Side-chain replacements in a minibinder against a DUF1573 domain-containing protein

The target was a DUF1573 domain-containing protein from the Chryseobacterium group.

Target sequence: MKNLLTTLFVLGSVAMLSAQTISFDKTTIDYGKVPYAGPSEKVFTVSNRGDKPLIISKVVASCGCTTPKWSRQPILPGKSAKITVGYDTTIAGEFLKLIEVHSNDPVQGRAALYIKGKIDPKK

Starting design, a 91-residue minibinder: DSLADQVMEVFADFMAEEAGASEEDKEYMRREYLRAKKSGSEKAMKRFKRKMKKRFRELAEEKGDPNYDYEEVAELVEGILNYLVMLMANQ

All structures and effects on binding described here were computed, and none was tested by experiment.

1. Next to the starting design, the A12L+L76V variant was predicted to bind the target better. Binder position 12, in helix 1, made no lasting contact before or after. In helix 4, the binder's L76 had rested against target I55, S57 and R72, and the shorter valine kept S57 and R72. Binder F14 newly met target S57, and binder E72 met target K58. Less bulk may have let the helices settle differently, though neither replacement was tested alone. This variant became the running best.

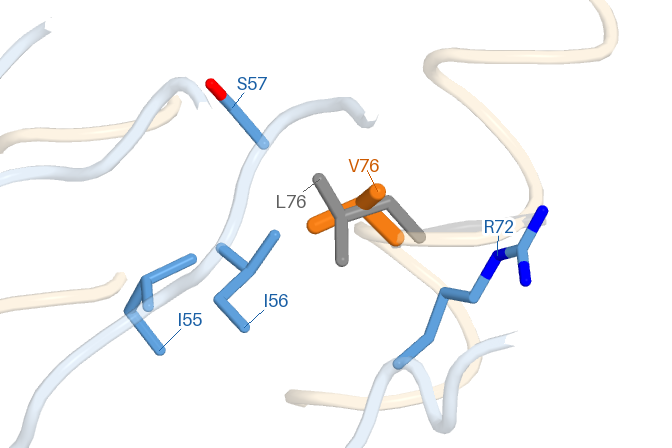
L76V beside target I55, I56, S57 and R72, with the old side chain in gray, the new one in orange and target residues in blue. Throughout, dashed lines are the polar contacts of just the one model drawn; the text counts only contacts that most of the models share.

2. With E75W+G79F, the binder was predicted to hold the target far less firmly, and it could not be placed reliably. In helix 4, E75 had formed a salt bridge with target R72, while G79 had grazed target R72, Q73 and P74. Two aromatic rings probably crowded this close approach, and the pair was discarded.

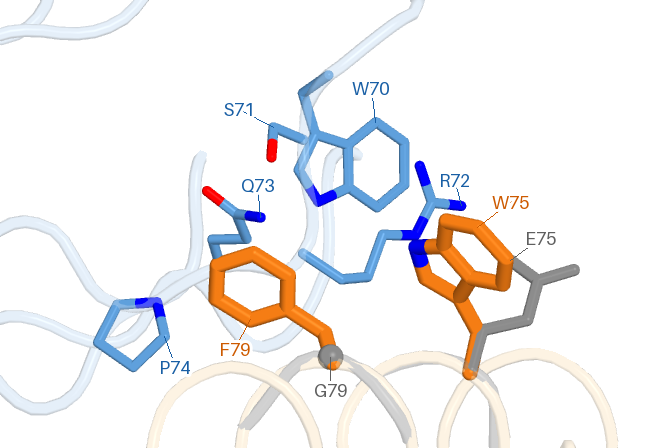
G79F and E75W near target R72, Q73 and P74, with the variant laid onto the earlier design's pose.

3. When E18H+V76Y was put into the binder, predicted affinity fell steeply, and no dependable binding arrangement emerged. E18, in helix 1, had only brushed target S57, whereas V76 had sat against target S57 and R72. Tyrosine may have been too large for the valine's space, although the histidine could also have contributed.

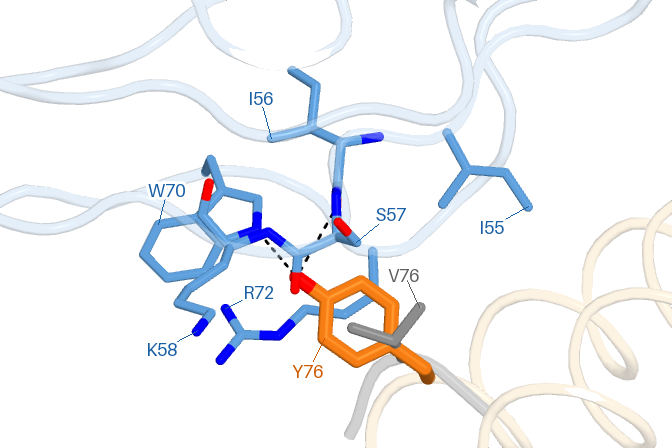
V76Y among target I55, S57, K58, W70 and R72.

4. The modelled grip of the V10Y+G79L variant loosened greatly, leaving its position on the target uncertain. Binder V10, in helix 1, had lain against target P53 and I55, and G79 had skimmed target R72, Q73 and P74. Both replacements added bulk facing the target, so either might have held the surfaces apart.

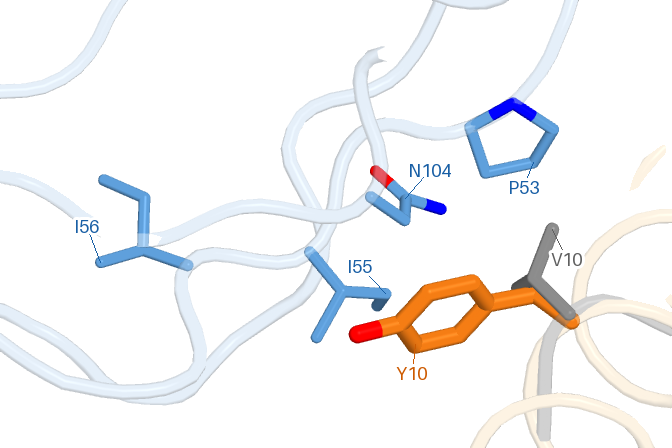
V10Y near target P53, I55 and N104, with the variant laid onto the earlier design's pose.

5. Swapping in V10A gave a stronger predicted binder. The alanine still touched target P53 but no longer reached I55. An improvement despite lost contact suggested that this part of helix 1 fitted more comfortably with a small side chain, consistent with the result for the tyrosine-containing variant. V10A joined the running best.

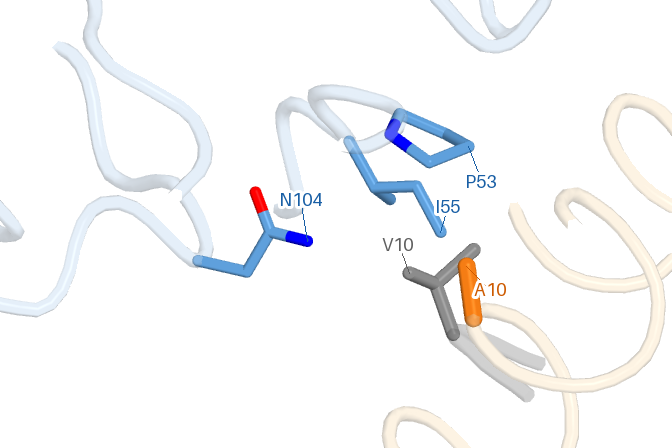
V10A beside target P53, I55 and N104.

6. The model indicated that E75Q left the interface about as strong as before. The salt bridge to target R72 gave way to a hydrogen bond and close contact with the same arginine. A neutral polar side chain could apparently stand in for the charged one, but it offered no clear gain, so E75 stayed.

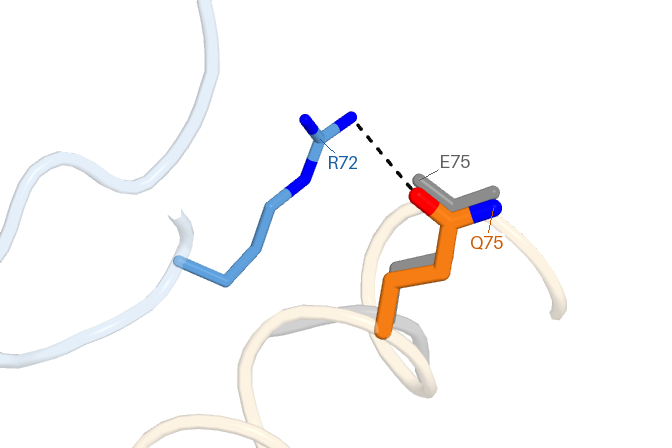
E75Q beside target R72.

7. Next to the running best, the F14Y+E75G variant was predicted to bind worse. In helix 1, tyrosine covered target I55 and S57 as phenylalanine had, while glycine gave up the salt bridge and scarcely reached target R72. The cost could have come from the added hydroxyl, the lost side chain at 75 or glycine's tendency to destabilize helices.

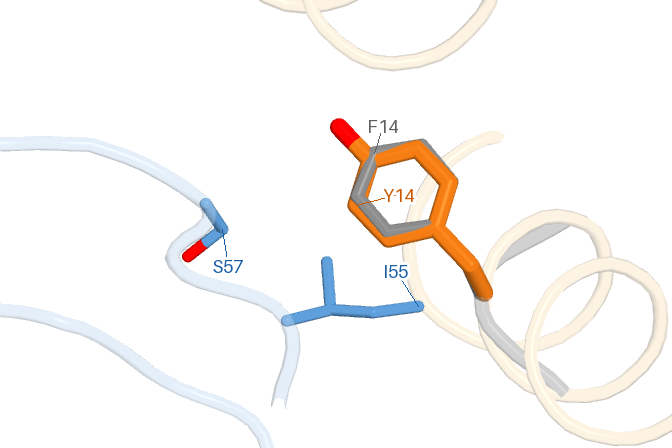
F14Y beside target I55 and S57.

8. With V7I+F14V, the binder held the target much less firmly in the model. In helix 1, I7 kept the valine's contact with target P53 and added P74, while V14 kept target I55 but lost S57. Other contacts shifted too. Binder A10 moved from target P53 to I55, binder D13 met target N104, and binder E18 formed a hydrogen bond to target S57. In helix 4, I80 lost target P74 and Y83 lost target Q73. Added bulk at 7, the missing ring at 14 or both may have unsettled the fit.

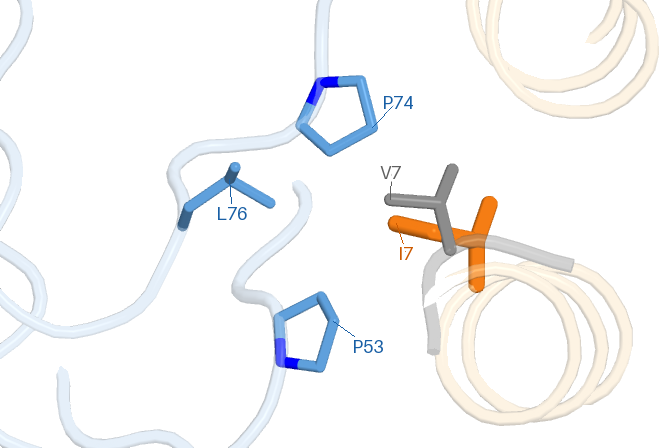
V7I near target P53, P74 and L76.

9. When E17K+Y83F was put into the binder, predicted affinity rose. In helix 1, E17 had made no persistent contact, and lysine only grazed target S103. In helix 4, phenylalanine lay against target Q73, P74 and L76, just as tyrosine had. Binder L3 lost its hold on target L76, and binder A10 lost target P53. These contacts did not explain the gain, although a ring without a hydroxyl might suit the largely nonpolar patch. Both replacements entered the running best, their separate contributions unknown.

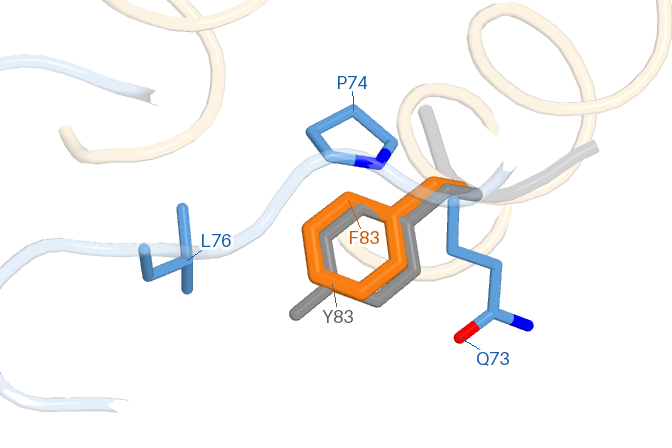
Y83F beside target Q73, P74 and L76.

10. The predicted grip of the L3F+I80L variant loosened sharply. Near the start of helix 1, L3 had hardly reached target L76, whereas phenylalanine lay against both L76 and P77. In helix 4, leucine met target I55 and P74, as isoleucine had. The contacts gave no clear reason for the loss, showing that touching more of the target need not improve a design.

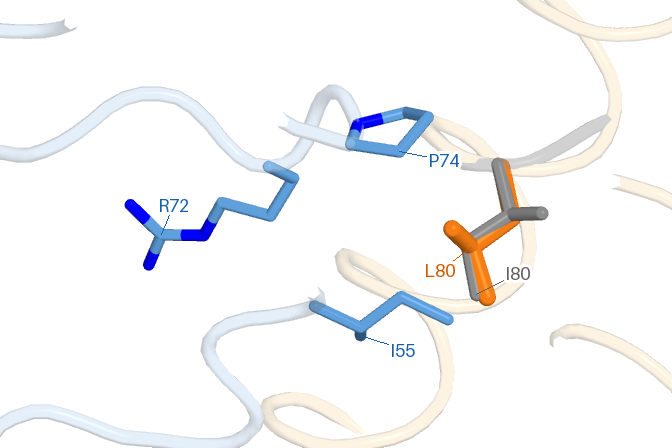
I80L near target I55, R72 and P74.

11. Swapping in Q6N+F14L gave a far weaker predicted binder. In helix 1, asparagine kept the glutamine's contact with target P53, and binder L3 regained target L76. However, L14 merely brushed target S57, where phenylalanine had covered both I55 and S57. As in variant 8, a large loss accompanied removal of this ring, suggesting that its reach mattered, though both variants carried a second replacement.

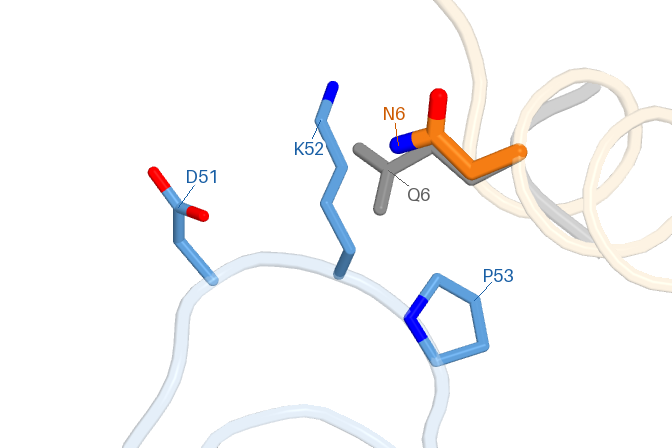
Q6N near target D51, K52 and P53.

12. The model indicated that I80L alone weakened the interface. Leucine retained target I55 and P74, and binder L3 regained target L76. Since the two side chains are isomers, the likely difference was shape, with isoleucine's branch near the backbone fitting this site better. The loss was smaller than in variant 10, suggesting that L3F had added to the damage there.

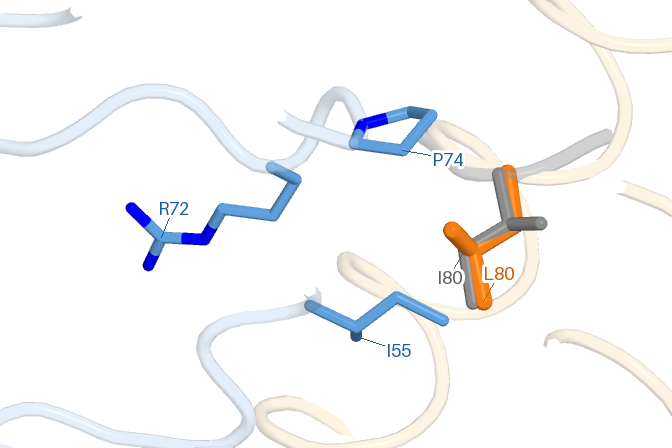
I80L on its own, near target I55, R72 and P74.

13. Next to the running best, the S2D+Q6M variant was predicted to bind about equally well. Binder position 2, in a loop, had no stable target contact with either residue. M6 kept target P53 and also reached P77. Binder L3 regained target L76 and binder A10 regained target P53, while binder V7 lost P53. Contacts seemed to be redistributed without net benefit, and neither replacement was kept.

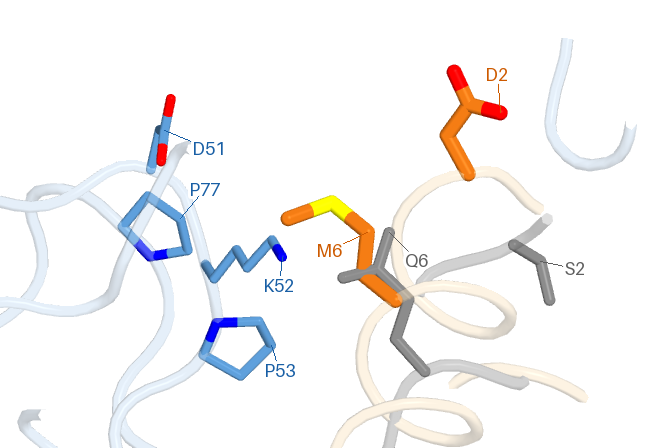
Q6M and S2D, with target D51, K52, P53 and P77.

14. With V76W+F83L, the binder was expected to hold the target far less firmly, and the model found no trustworthy placement. Binder V76 had nestled against target S57 and R72, and F83 had covered target Q73, P74 and L76. As in variant 3, a large ring at binder position 76 may have overfilled the site, though a cost from F83L could not be excluded.

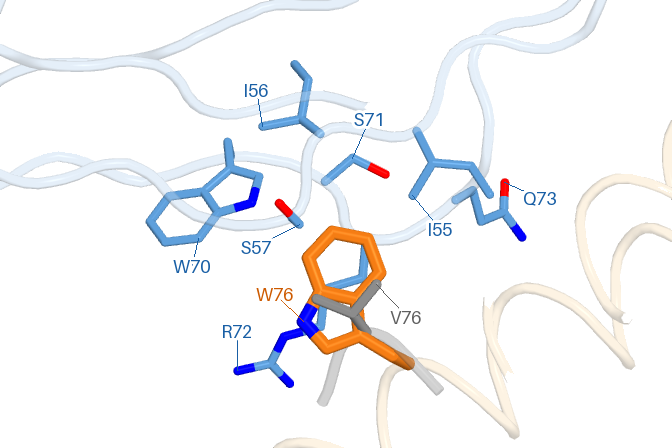
V76W among target I55, S57, W70, R72 and Q73.

15. When F83M was put into the binder, predicted affinity held roughly steady. Methionine reached the same target residues, Q73, P74 and L76. This patch apparently accepted a long, flexible nonpolar side chain in place of a ring. With no clear gain, F83 remained.

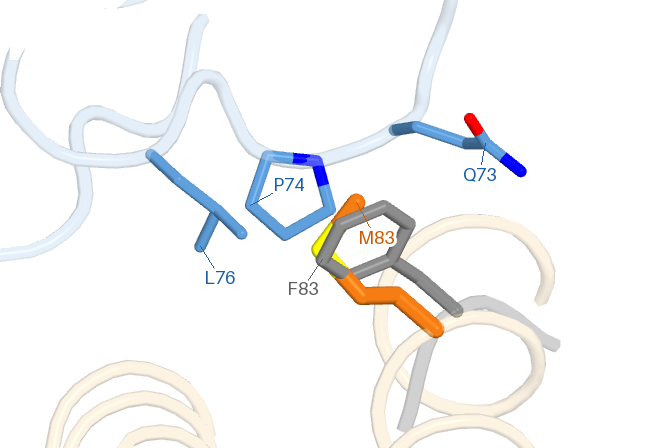
F83M beside target Q73, P74 and L76.

16. The computed grip of the E18L+I80Y variant loosened drastically, and its placement became unreliable. Binder E18 had made only glancing contact with target S57, while I80 had fitted against target I55 and P74. A site sensitive even to leucine probably had little room for tyrosine, though the effect of E18L was not separated out.

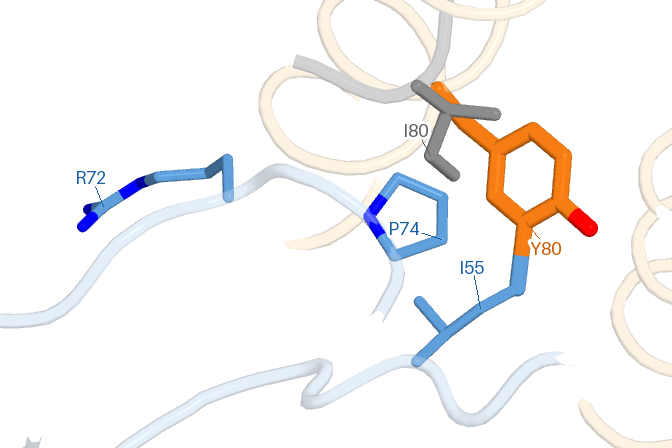
I80Y near target I55, R72 and P74.

17. Swapping in D13E gave an about equally good predicted binder. Neither acidic side chain at this helix 1 position contacted the target steadily, although binder L3 regained target L76. Lengthening a side chain without a partner seemed to matter little, and D13 stayed.

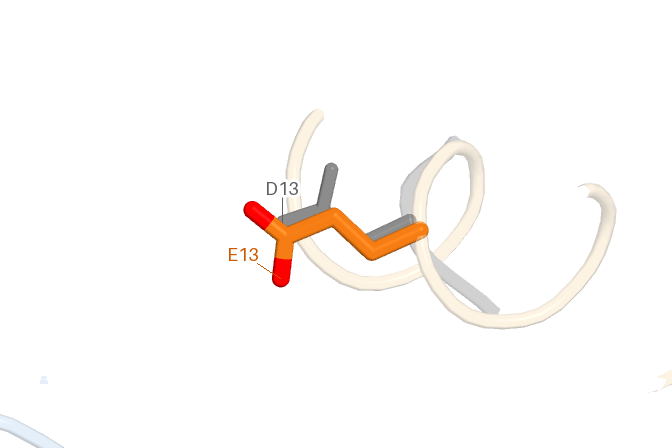
D13E, with no target residue close enough to be drawn.

18. The model indicated that F11Y+E75A left the interface about as strong as before. In helix 1, either ring at 11 only grazed target I55. A75 lost the salt bridge but still rested against target R72. Together with E75Q, this suggested that the charge was dispensable, and that its loss alone was unlikely to explain variant 7. The running best was unchanged.

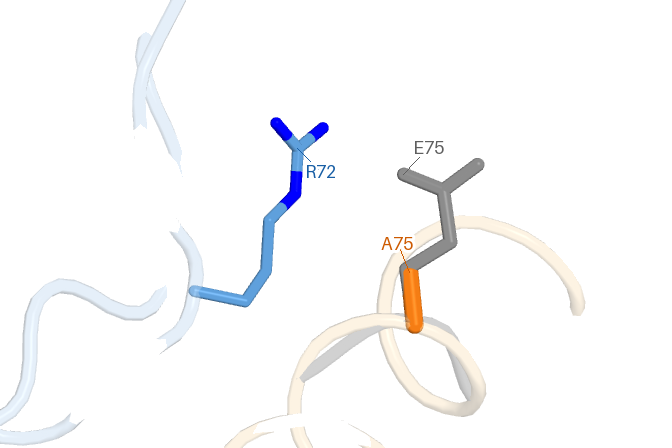
E75A beside target R72.

The best design overall was variant 9, carrying V10A+A12L+E17K+L76V+Y83F. It was predicted to bind far better than the starting design, with a confidently modelled interface.

Final design: DSLADQVMEAFLDFMAKEAGASEEDKEYMRREYLRAKKSGSEKAMKRFKRKMKKRFRELAEEKGDPNYDYEEVAEVVEGILNFLVMLMANQ

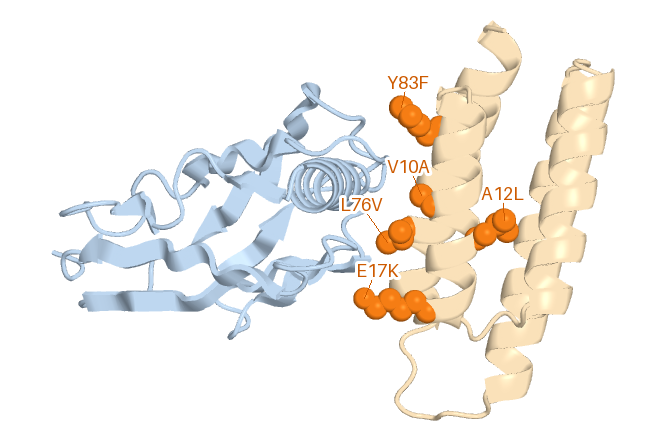
The whole final complex, with the target in pale blue, the binder in pale orange and side chains that differ from the start as orange spheres.

For this target, the predictions favored a close, mostly nonpolar fit by helices 1 and 4. In helix 1, Q6 and V7 met target P53, and methionine appeared acceptable at 6. Alanine was preferred to valine at 10, while phenylalanine at 14 spanned target I55 and S57. In helix 4, the favored residues were compact valine at 76 against target S57 and R72, glycine retained at 79, isoleucine at 80 against target I55 and P74, and phenylalanine or methionine at 83 over target Q73, P74 and L76. Binder E72 lay against target K58 but was never varied. Binder E75 paired with target R72, yet glutamine or alanine served about as well.

The predictions argued directly against leucine at binder position 80. On the less certain evidence of paired replacements, they also disfavored large rings at binder positions 3, 10, 75, 76 and 80, bulk at 79, glycine at 75, and valine, leucine or tyrosine at 14. Overall, they favored side chains of suitable size and shape over those that simply touched more of the target.